# Fitting a nanobody to a YHS domain-containing protein

How does a binder hold a surface that is partly greasy and partly polar? The site on this YHS domain-containing protein mixes aromatic rings, branched hydrocarbons and prolines with asparagines, threonine and lysines, spread over helices and loops. A partner has to cover the nonpolar parts without leaving polar groups stranded away from water.

Target sequence: MKRFAFAALAAISFGLPAFAGPQFVDQTGYAVSGYDVVAYRSLDQVAVGQPQAAAVPGRTDITAEYNGAKFAFFSEENRAKFLENPAYFVPQYDGHCAYGVSKGGKVPGNPNLWRIVDDRLYLNITKNVVSFWEEDIPGNINLAEGNWPGIEPKDASGNPIPNFTSSAPNN

Starting nanobody: QVQLVESGGGLVQAGGSLRLSCAASGSISNAIVAGWYRQAPGKQRELVAAIDIGGTTFYADSVKGRFTLSRDNAKNTVYLQMNSLKPEDTAVYYCNVILNGQYWGQGTQVTVSS

A model of the two together, with the target as the first chain:
Amino acid sequence: MKRFAFAALAAISFGLPAFAGPQFVDQTGYAVSGYDVVAYRSLDQVAVGQPQAAAVPGRTDITAEYNGAKFAFFSEENRAKFLENPAYFVPQYDGHCAYGVSKGGKVPGNPNLWRIVDDRLYLNITKNVVSFWEEDIPGNINLAEGNWPGIEPKDASGNPIPNFTSSAPNN
Amino acid sequence: QVQLVESGGGLVQAGGSLRLSCAASGSISNAIVAGWYRQAPGKQRELVAAIDIGGTTFYADSVKGRFTLSRDNAKNTVYLQMNSLKPEDTAVYYCNVILNGQYWGQGTQVTVSS
Repeated sequence: MKRFAFAALAAISFGLPAFAGPQFVDQTGYAVSGYDVVAYRSLDQVAVGQPQAAAVPGRTDITAEYNGAKFAFFSEENRAKFLENPAYFVPQYDGHCAYGVSKGGKVPGNPNLWRIVDDRLYLNITKNVVSFWEEDIPGNINLAEGNWPGIEPKDASGNPIPNFTSSAPNN
Repeated sequence: QVQLVESGGGLVQAGGSLRLSCAASGSISNAIVAGWYRQAPGKQRELVAAIDIGGTTFYADSVKGRFTLSRDNAKNTVYLQMNSLKPEDTAVYYCNVILNGQYWGQGTQVTVSS
């Protein structure tokens, strides 16, 4: 069941590569701007209100496809972990801003503005938004969970990530 | 339910200026993002400028240094000052606000003649 009928007919006849996919993909052409989604779980997470460590860049030659998008990884080991359980490692809300979803909209998630809460990865769009989200993380997640079924079928954000230049994936 | 009304579009010669306004029918002080998108014929809609809930502004590379976004929360209005206009700025400009949902204006035409 790993091939999604993707090799079959639906991807071609529906223009699936055209962007209506649920995963946010930016100008790099990669989910999460080419940063390794597995690597977040090896980073030390700091206290709420403090800046997190930077995301780990993936490599252009270590990739996998999931949910209609390409993901890049720092190592073959991380790609292998991803392939065993992709849903575990991907950011919530198809890589969109968690606070944005709590407000009923899709805007980009910034790979460097991350947090793991109850074993789930969340991204936010700007440092100011992180500050607002962190004022009530449980409440904001609860609102986002309530909103997500109604907004999940909508197109992924077409916006660039503001004030962000990806240094991933690496060659 | 928030209504957005754009104004300030029109025809202008290259090198000229226009100021777009987006008046909201309710408070936008808690908007996570408010700003302007544009769409030229045959092109996809693209971000022009946006301001986040904390007041930080973001600009497309093509407009940096020429366009200035501001927000007046007391008037529930977002402004886009467009200077040094070029023919490639010709598009329909849409206001967008993410608040308790996603809201769009109906658009205002900006036409820059050479």

Residues are numbered sequentially along each chain, without an antibody numbering scheme. The structures, and whether each change helped or hurt binding, were computed and never checked by experiment.

In the starting model, Ile32 of the nanobody's CDR1 lay against the target's Tyr99, Lys103 and Val129. In CDR2, Asp52 hydrogen-bonded to target Thr126 and Asn128, Thr56 also bonded to Asn128, Ile53 met Phe132, and Phe58 rested on Thr126, Pro162 and Asn163. In CDR3, Ile98 touched target Val107, and Gly101 made a backbone hydrogen bond with Lys103. From the framework, Tyr37 bonded to target Asn159 and Leu47 leaned on Pro160.

A script chose the substitutions, and each round was built on and compared with the best design so far.

## Round 1: D52E and F58H

With D52E and F58H in CDR2, predicted binding was much weaker. The variant could not be placed confidently on the target, so only the old contacts can guide us. Glutamate keeps the charge of the binder's Asp52 but reaches farther, perhaps overshooting target Thr126 and Asn128. Histidine offers a smaller, more polar ring to target Pro162. Either could have been responsible.

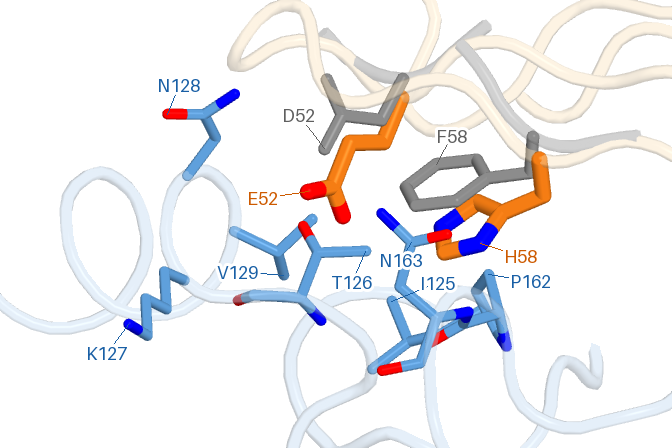
D52E and F58H, laid onto the earlier pose near target Thr126, Asn128 and Pro162, with old side chains in gray, new ones in orange and target residues in blue. Only one of the repeated predictions is pictured each time, with dashes for its possible hydrogen bonds; only those that persist from model to model count as bonds in the text.

## Round 2: I32Q and F58N

Pairing I32Q in CDR1 with F58N also made predicted binding much weaker, and left no reliable pose. Both substitutions put an amide where a hydrophobic side chain had been. Amides are costly to remove from water unless they find partners, and the ring of target Tyr99 and the surface of Pro162 probably offered little compensation.

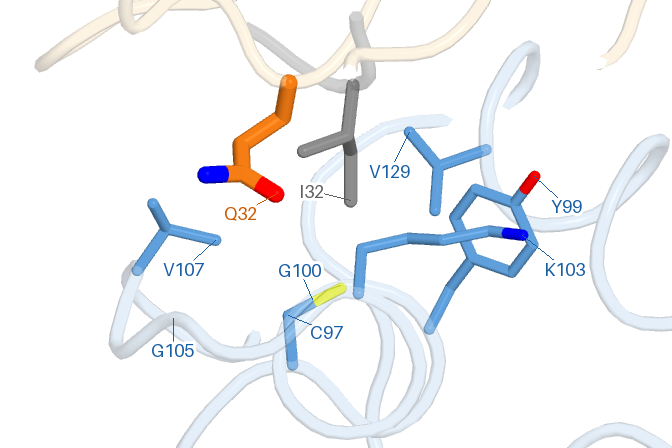
I32Q beside target Tyr99, Lys103 and Val129.

## Round 3: D52H and G54L

D52H and G54L, both in CDR2, gave far weaker predicted binding. The model settled on no convincing arrangement. Histidine may have failed to reproduce the aspartate's hydrogen bonds to target Thr126 and Asn128. The binder's Gly54 had only grazed Asn128, but glycine permits backbone angles that leucine resists, so the loop itself may have been strained.

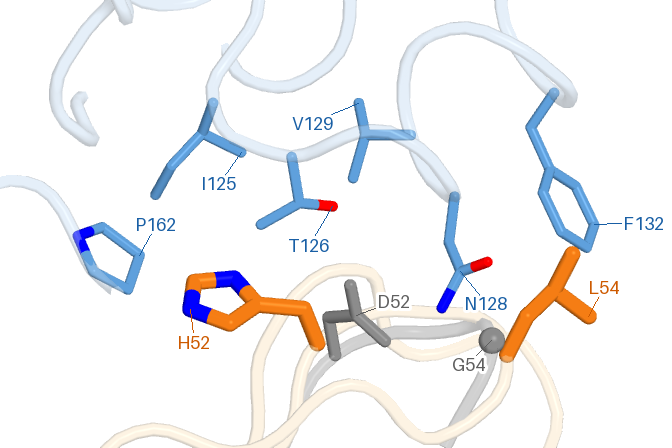
D52H and G54L, overlaid on the earlier pose beside target Thr126, Asn128 and Phe132.

## Round 4: I32L and F58I

Predicted binding was weaker with I32L and F58I, though the drop was less severe than in the preceding rounds. Both positions stayed hydrophobic, yet the pose was still uncertain. Leucine branches differently from the isoleucine that had fitted against target Tyr99, and isoleucine lacks the flat face that the binder's Phe58 had presented to Pro162. Shape seemed to matter as well as greasiness.

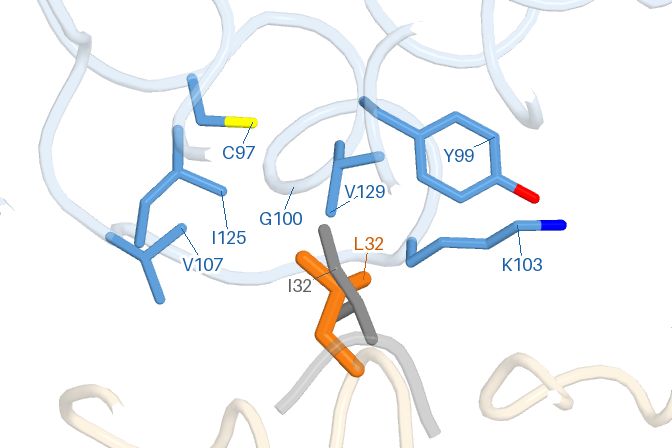
I32L among target Tyr99, Lys103 and Val129.

## Round 5: I32T and G101V

Next came I32T with G101V in CDR3, and predicted binding became much weaker. No dependable complex emerged. Threonine keeps isoleucine's branching but offers less hydrocarbon to target Tyr99 and Val129. Valine restricts the backbone, which might have disturbed the hydrogen bond between the binder's Gly101 and target Lys103.

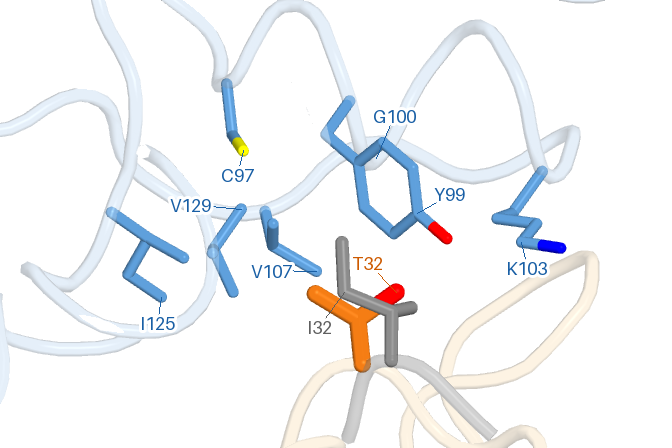
I32T with target Tyr99, Lys103 and Val129 around it.

## Round 6: I32P and Q102L

The variant carrying I32P and Q102L was predicted to bind far more weakly. Its position on the target was unresolved. Proline removes a backbone NH and could have reshaped CDR1 where it met target Tyr99. The binder's Gln102, in CDR3, had only brushed target Gly104 and Lys106, and leucine gave up its capacity for side-chain hydrogen bonds.

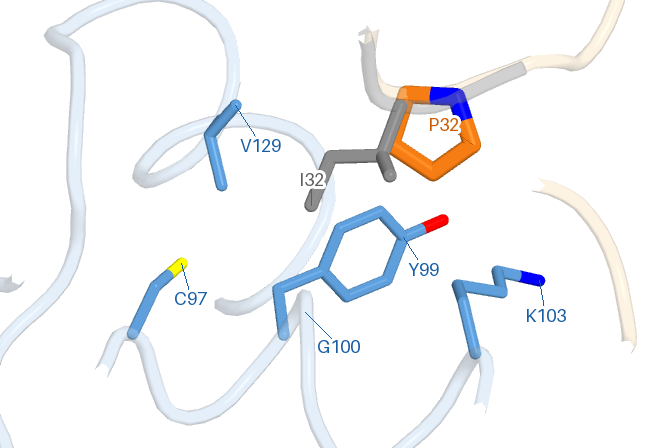
I32P, superposed on the earlier pose near target Tyr99, Lys103 and Val129.

## Round 7: F58D and I98R

F58D together with I98R left predicted binding much weaker, again without a credible pose. Here charges replaced hydrophobic side chains. Aspartate would be a poor cover for target Pro162, while arginine would face target Val107 with Lys103 and Lys106 nearby, where its positive charge may have been unwelcome.

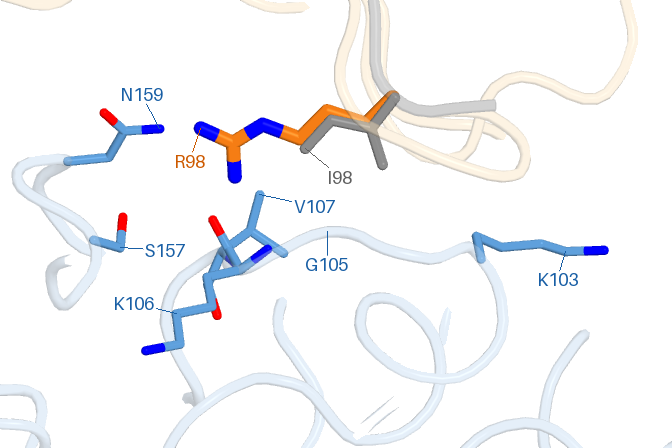
I98R, laid onto the earlier pose near target Lys103, Lys106 and Val107.

## Round 8: F58P and I98L

Much weaker predicted binding followed F58P and I98L. The new contacts could not be established. Proline removed the ring that had spanned target Thr126, Pro162 and Asn163, and may have distorted the binder's strand. Leucine was a milder change opposite target Val107, but its own effect could not be separated.

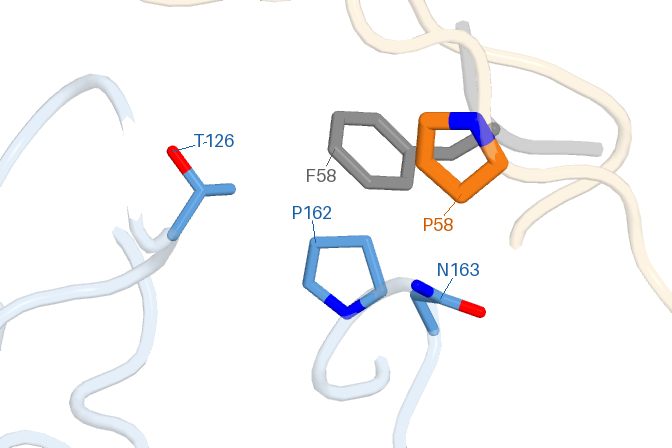
F58P facing target Thr126, Pro162 and Asn163.

## Round 9: G54S and L99I

G54S in CDR2 and L99I in CDR3 made predicted binding far weaker, with no trustworthy pose. The old contacts do not explain this, since the binder's Gly54 and Leu99 had only skimmed target Asn128 and Lys103, respectively. One possibility is that the CDR2 turn needed glycine's backbone freedom.

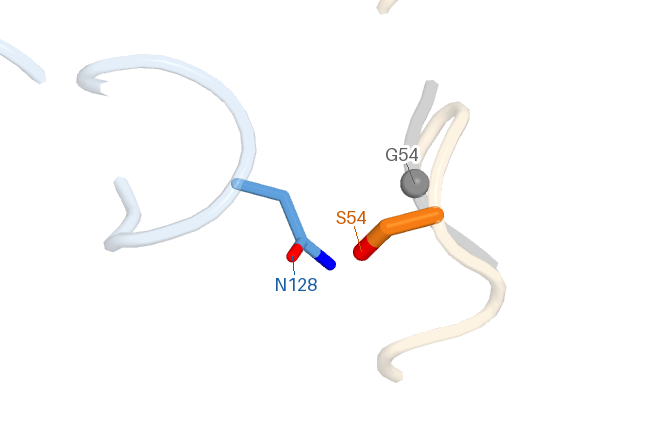
G54S, overlaid on the earlier pose next to target Asn128.

## Round 10: V33F and L99I

With V33F in CDR1 accompanying L99I, predicted binding was stronger. The binder's Val33 had scarcely reached target Val107, whereas the larger Phe33 packed against Ile125, plausibly covering hydrophobic surface that had gone unused. Ile99 remained at the fringe of target Lys103, as leucine had.

The contacts point toward the phenylalanine, although neither substitution was tested alone. L99I was at least compatible with a gain, which cast more suspicion on G54S in the previous round. V33F and L99I were both carried forward.

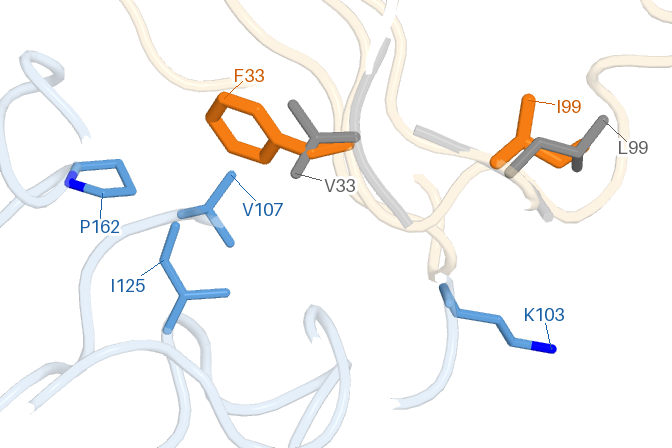
V33F and L99I with target Lys103, Val107, Ile125 and Pro162.

## Round 11: F58Y and N100G

Adding F58Y and the CDR3 substitution N100G made predicted binding much stronger. Tyr58 kept the aromatic contact with target Thr126, Pro162 and Asn163, and showed no hydrogen bond from its added hydroxyl. The binder's Asn100 had made a backbone hydrogen bond with target Lys103 in the preceding design. Glycine lost it and lay lightly along the target from Lys103 to Lys106.

Elsewhere, the binder's Phe33 gained contact with target Thr126, and Gln102 formed a hydrogen bond to Asn159. In exchange, binder Gly101 lost its backbone bond to Lys103, Ile32 left Val129, and Tyr37 stopped packing on Asn159 while keeping its hydrogen bond. A more flexible CDR3 may have let the interface resettle, but the credit belongs to the pair, which joined the best design so far.

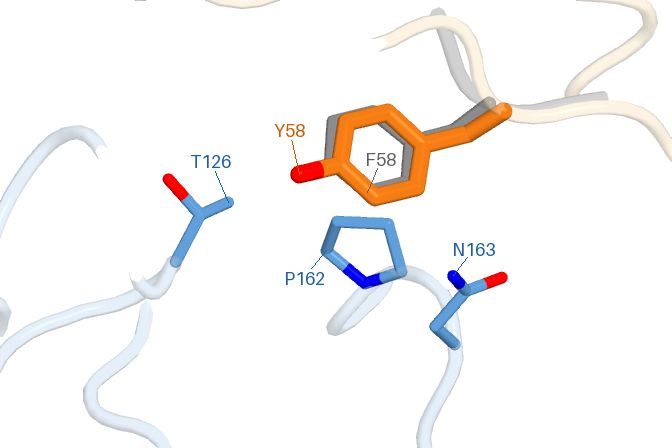
F58Y against target Thr126, Pro162 and Asn163.

## Round 12: D52S and I98L

D52S and I98L were predicted to make binding much weaker. No pose was convincing. Serine is shorter than aspartate and uncharged, so it may have been unable to bridge target Thr126 and Asn128. Leucine might also have fitted target Val107 less well, though once more it came with a potentially disruptive companion.

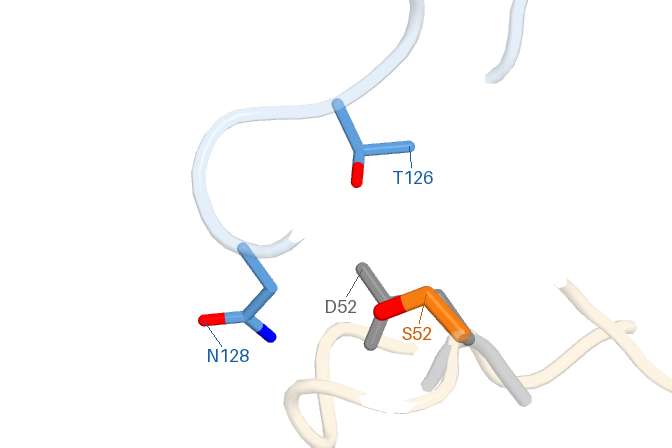
D52S, superposed on the earlier pose by target Thr126 and Asn128.

## Round 13: I32V and Y58D

For I32V with Y58D, predicted binding was far weaker and the placement uncertain. Valine trimmed a carbon from the side chain touching target Tyr99 and Lys103. Aspartate was the more drastic change, exchanging the ring over target Pro162 for a small charged group, and seems the likelier cause.

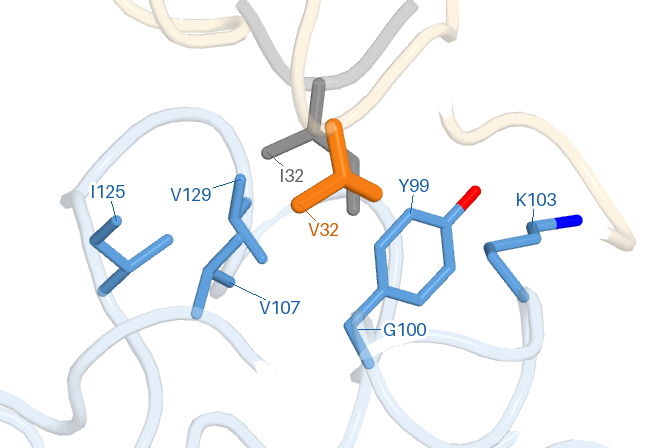
I32V near target Tyr99, Lys103 and Val129.

## Round 14: F33I and G100N

Combining F33I with G100N, a return to asparagine, produced much weaker predicted binding. This time the new contacts could be read. The binder's Phe33 had reached target Ile125, Thr126 and Pro162, while Ile33 kept only Ile125.

Asn100 merely brushed target Lys103. The binder's Gly101 regained its backbone bond to Lys103 and Tyr37 packed on Asn159 again, but Gln102 lost its bond to Asn159. That reversal suggests position 100 influenced how CDR3 sat, and the restored contacts evidently did not offset the losses.

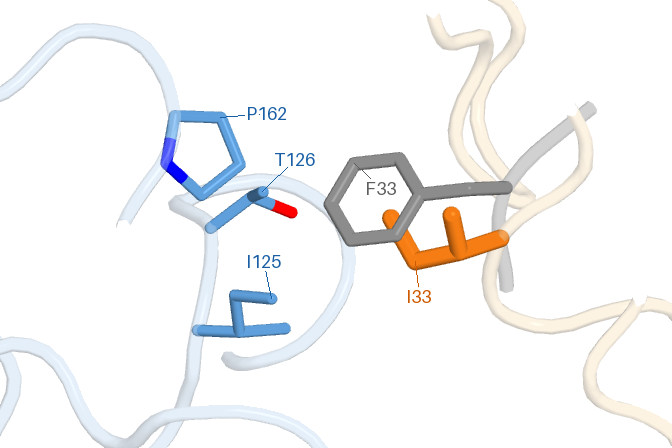
F33I beside target Ile125, Thr126 and Pro162.

## Round 15: F33L and G54R

F33L and G54R left predicted binding much weaker, with no secure pose. Leucine probably could not match the ring's reach across target Ile125, Thr126 and Pro162. Arginine put a long, charged side chain close to target Asn128 and Phe132, and removed the CDR2 glycine.

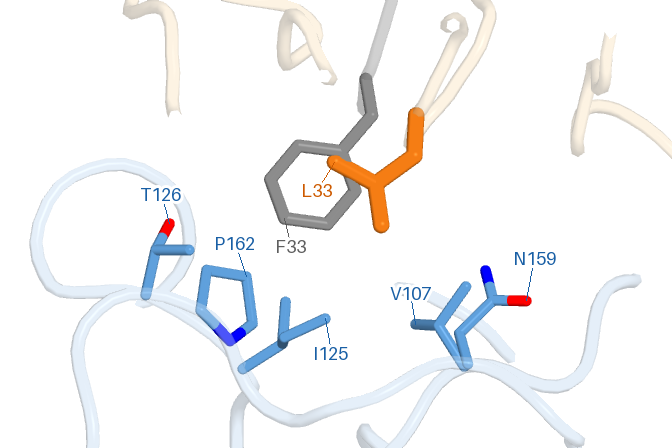
F33L among target Ile125, Thr126 and Pro162.

## What this target wants from a binder

The best design overall came from round 11 and carried V33F, F58Y, L99I and N100G. Its interface was modelled with confidence, and its predicted binding was much stronger than that of the starting nanobody.

Final nanobody: QVQLVESGGGLVQAGGSLRLSCAASGSISNAIFAGWYRQAPGKQRELVAAIDIGGTTYYADSVKGRFTLSRDNAKNTVYLQMNSLKPEDTAVYYCNVIIGGQYWGQGTQVTVSS

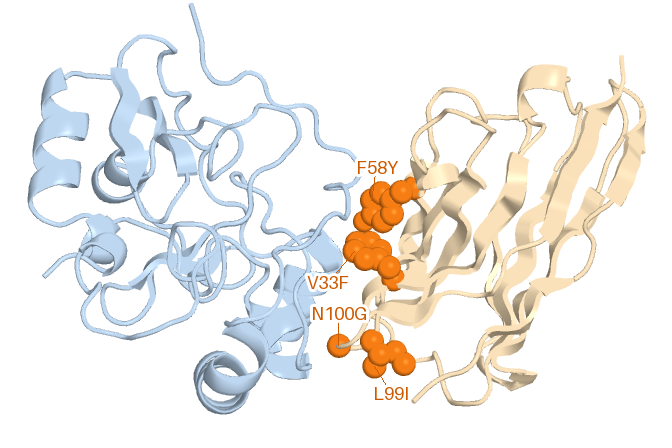
The final complex, with the target in pale blue, the binder in pale orange and side chains that differ from the start as orange spheres.

The predictions favor aromatic rings at binder positions 33 and 58: phenylalanine over target Ile125, Thr126 and Pro162, and tyrosine over Thr126, Pro162 and Asn163. Hydrophobic side chains surround them, with binder Ile32 on target Tyr99 and Lys103, Ile53 on Val129 and Phe132, Ile98 on Val107, and Leu47 on Pro160.

The polar parts of the site appear to want well-placed partners: binder Asp52 for target Thr126 and Asn128, Thr56 for Asn128, and Tyr37 and Gln102 for Asn159. Glycine was favored at binder positions 54 and 100, perhaps for its backbone freedom.

The predictions discourage giving up either ring, replacing Asp52 or Gly54, and putting polar groups or proline in place of the hydrophobic contacts. Even conservative changes at Ile32 and Ile98 appeared only in variants predicted to bind more weakly. Because every substitution came with a partner, these preferences remain inferences from pairs.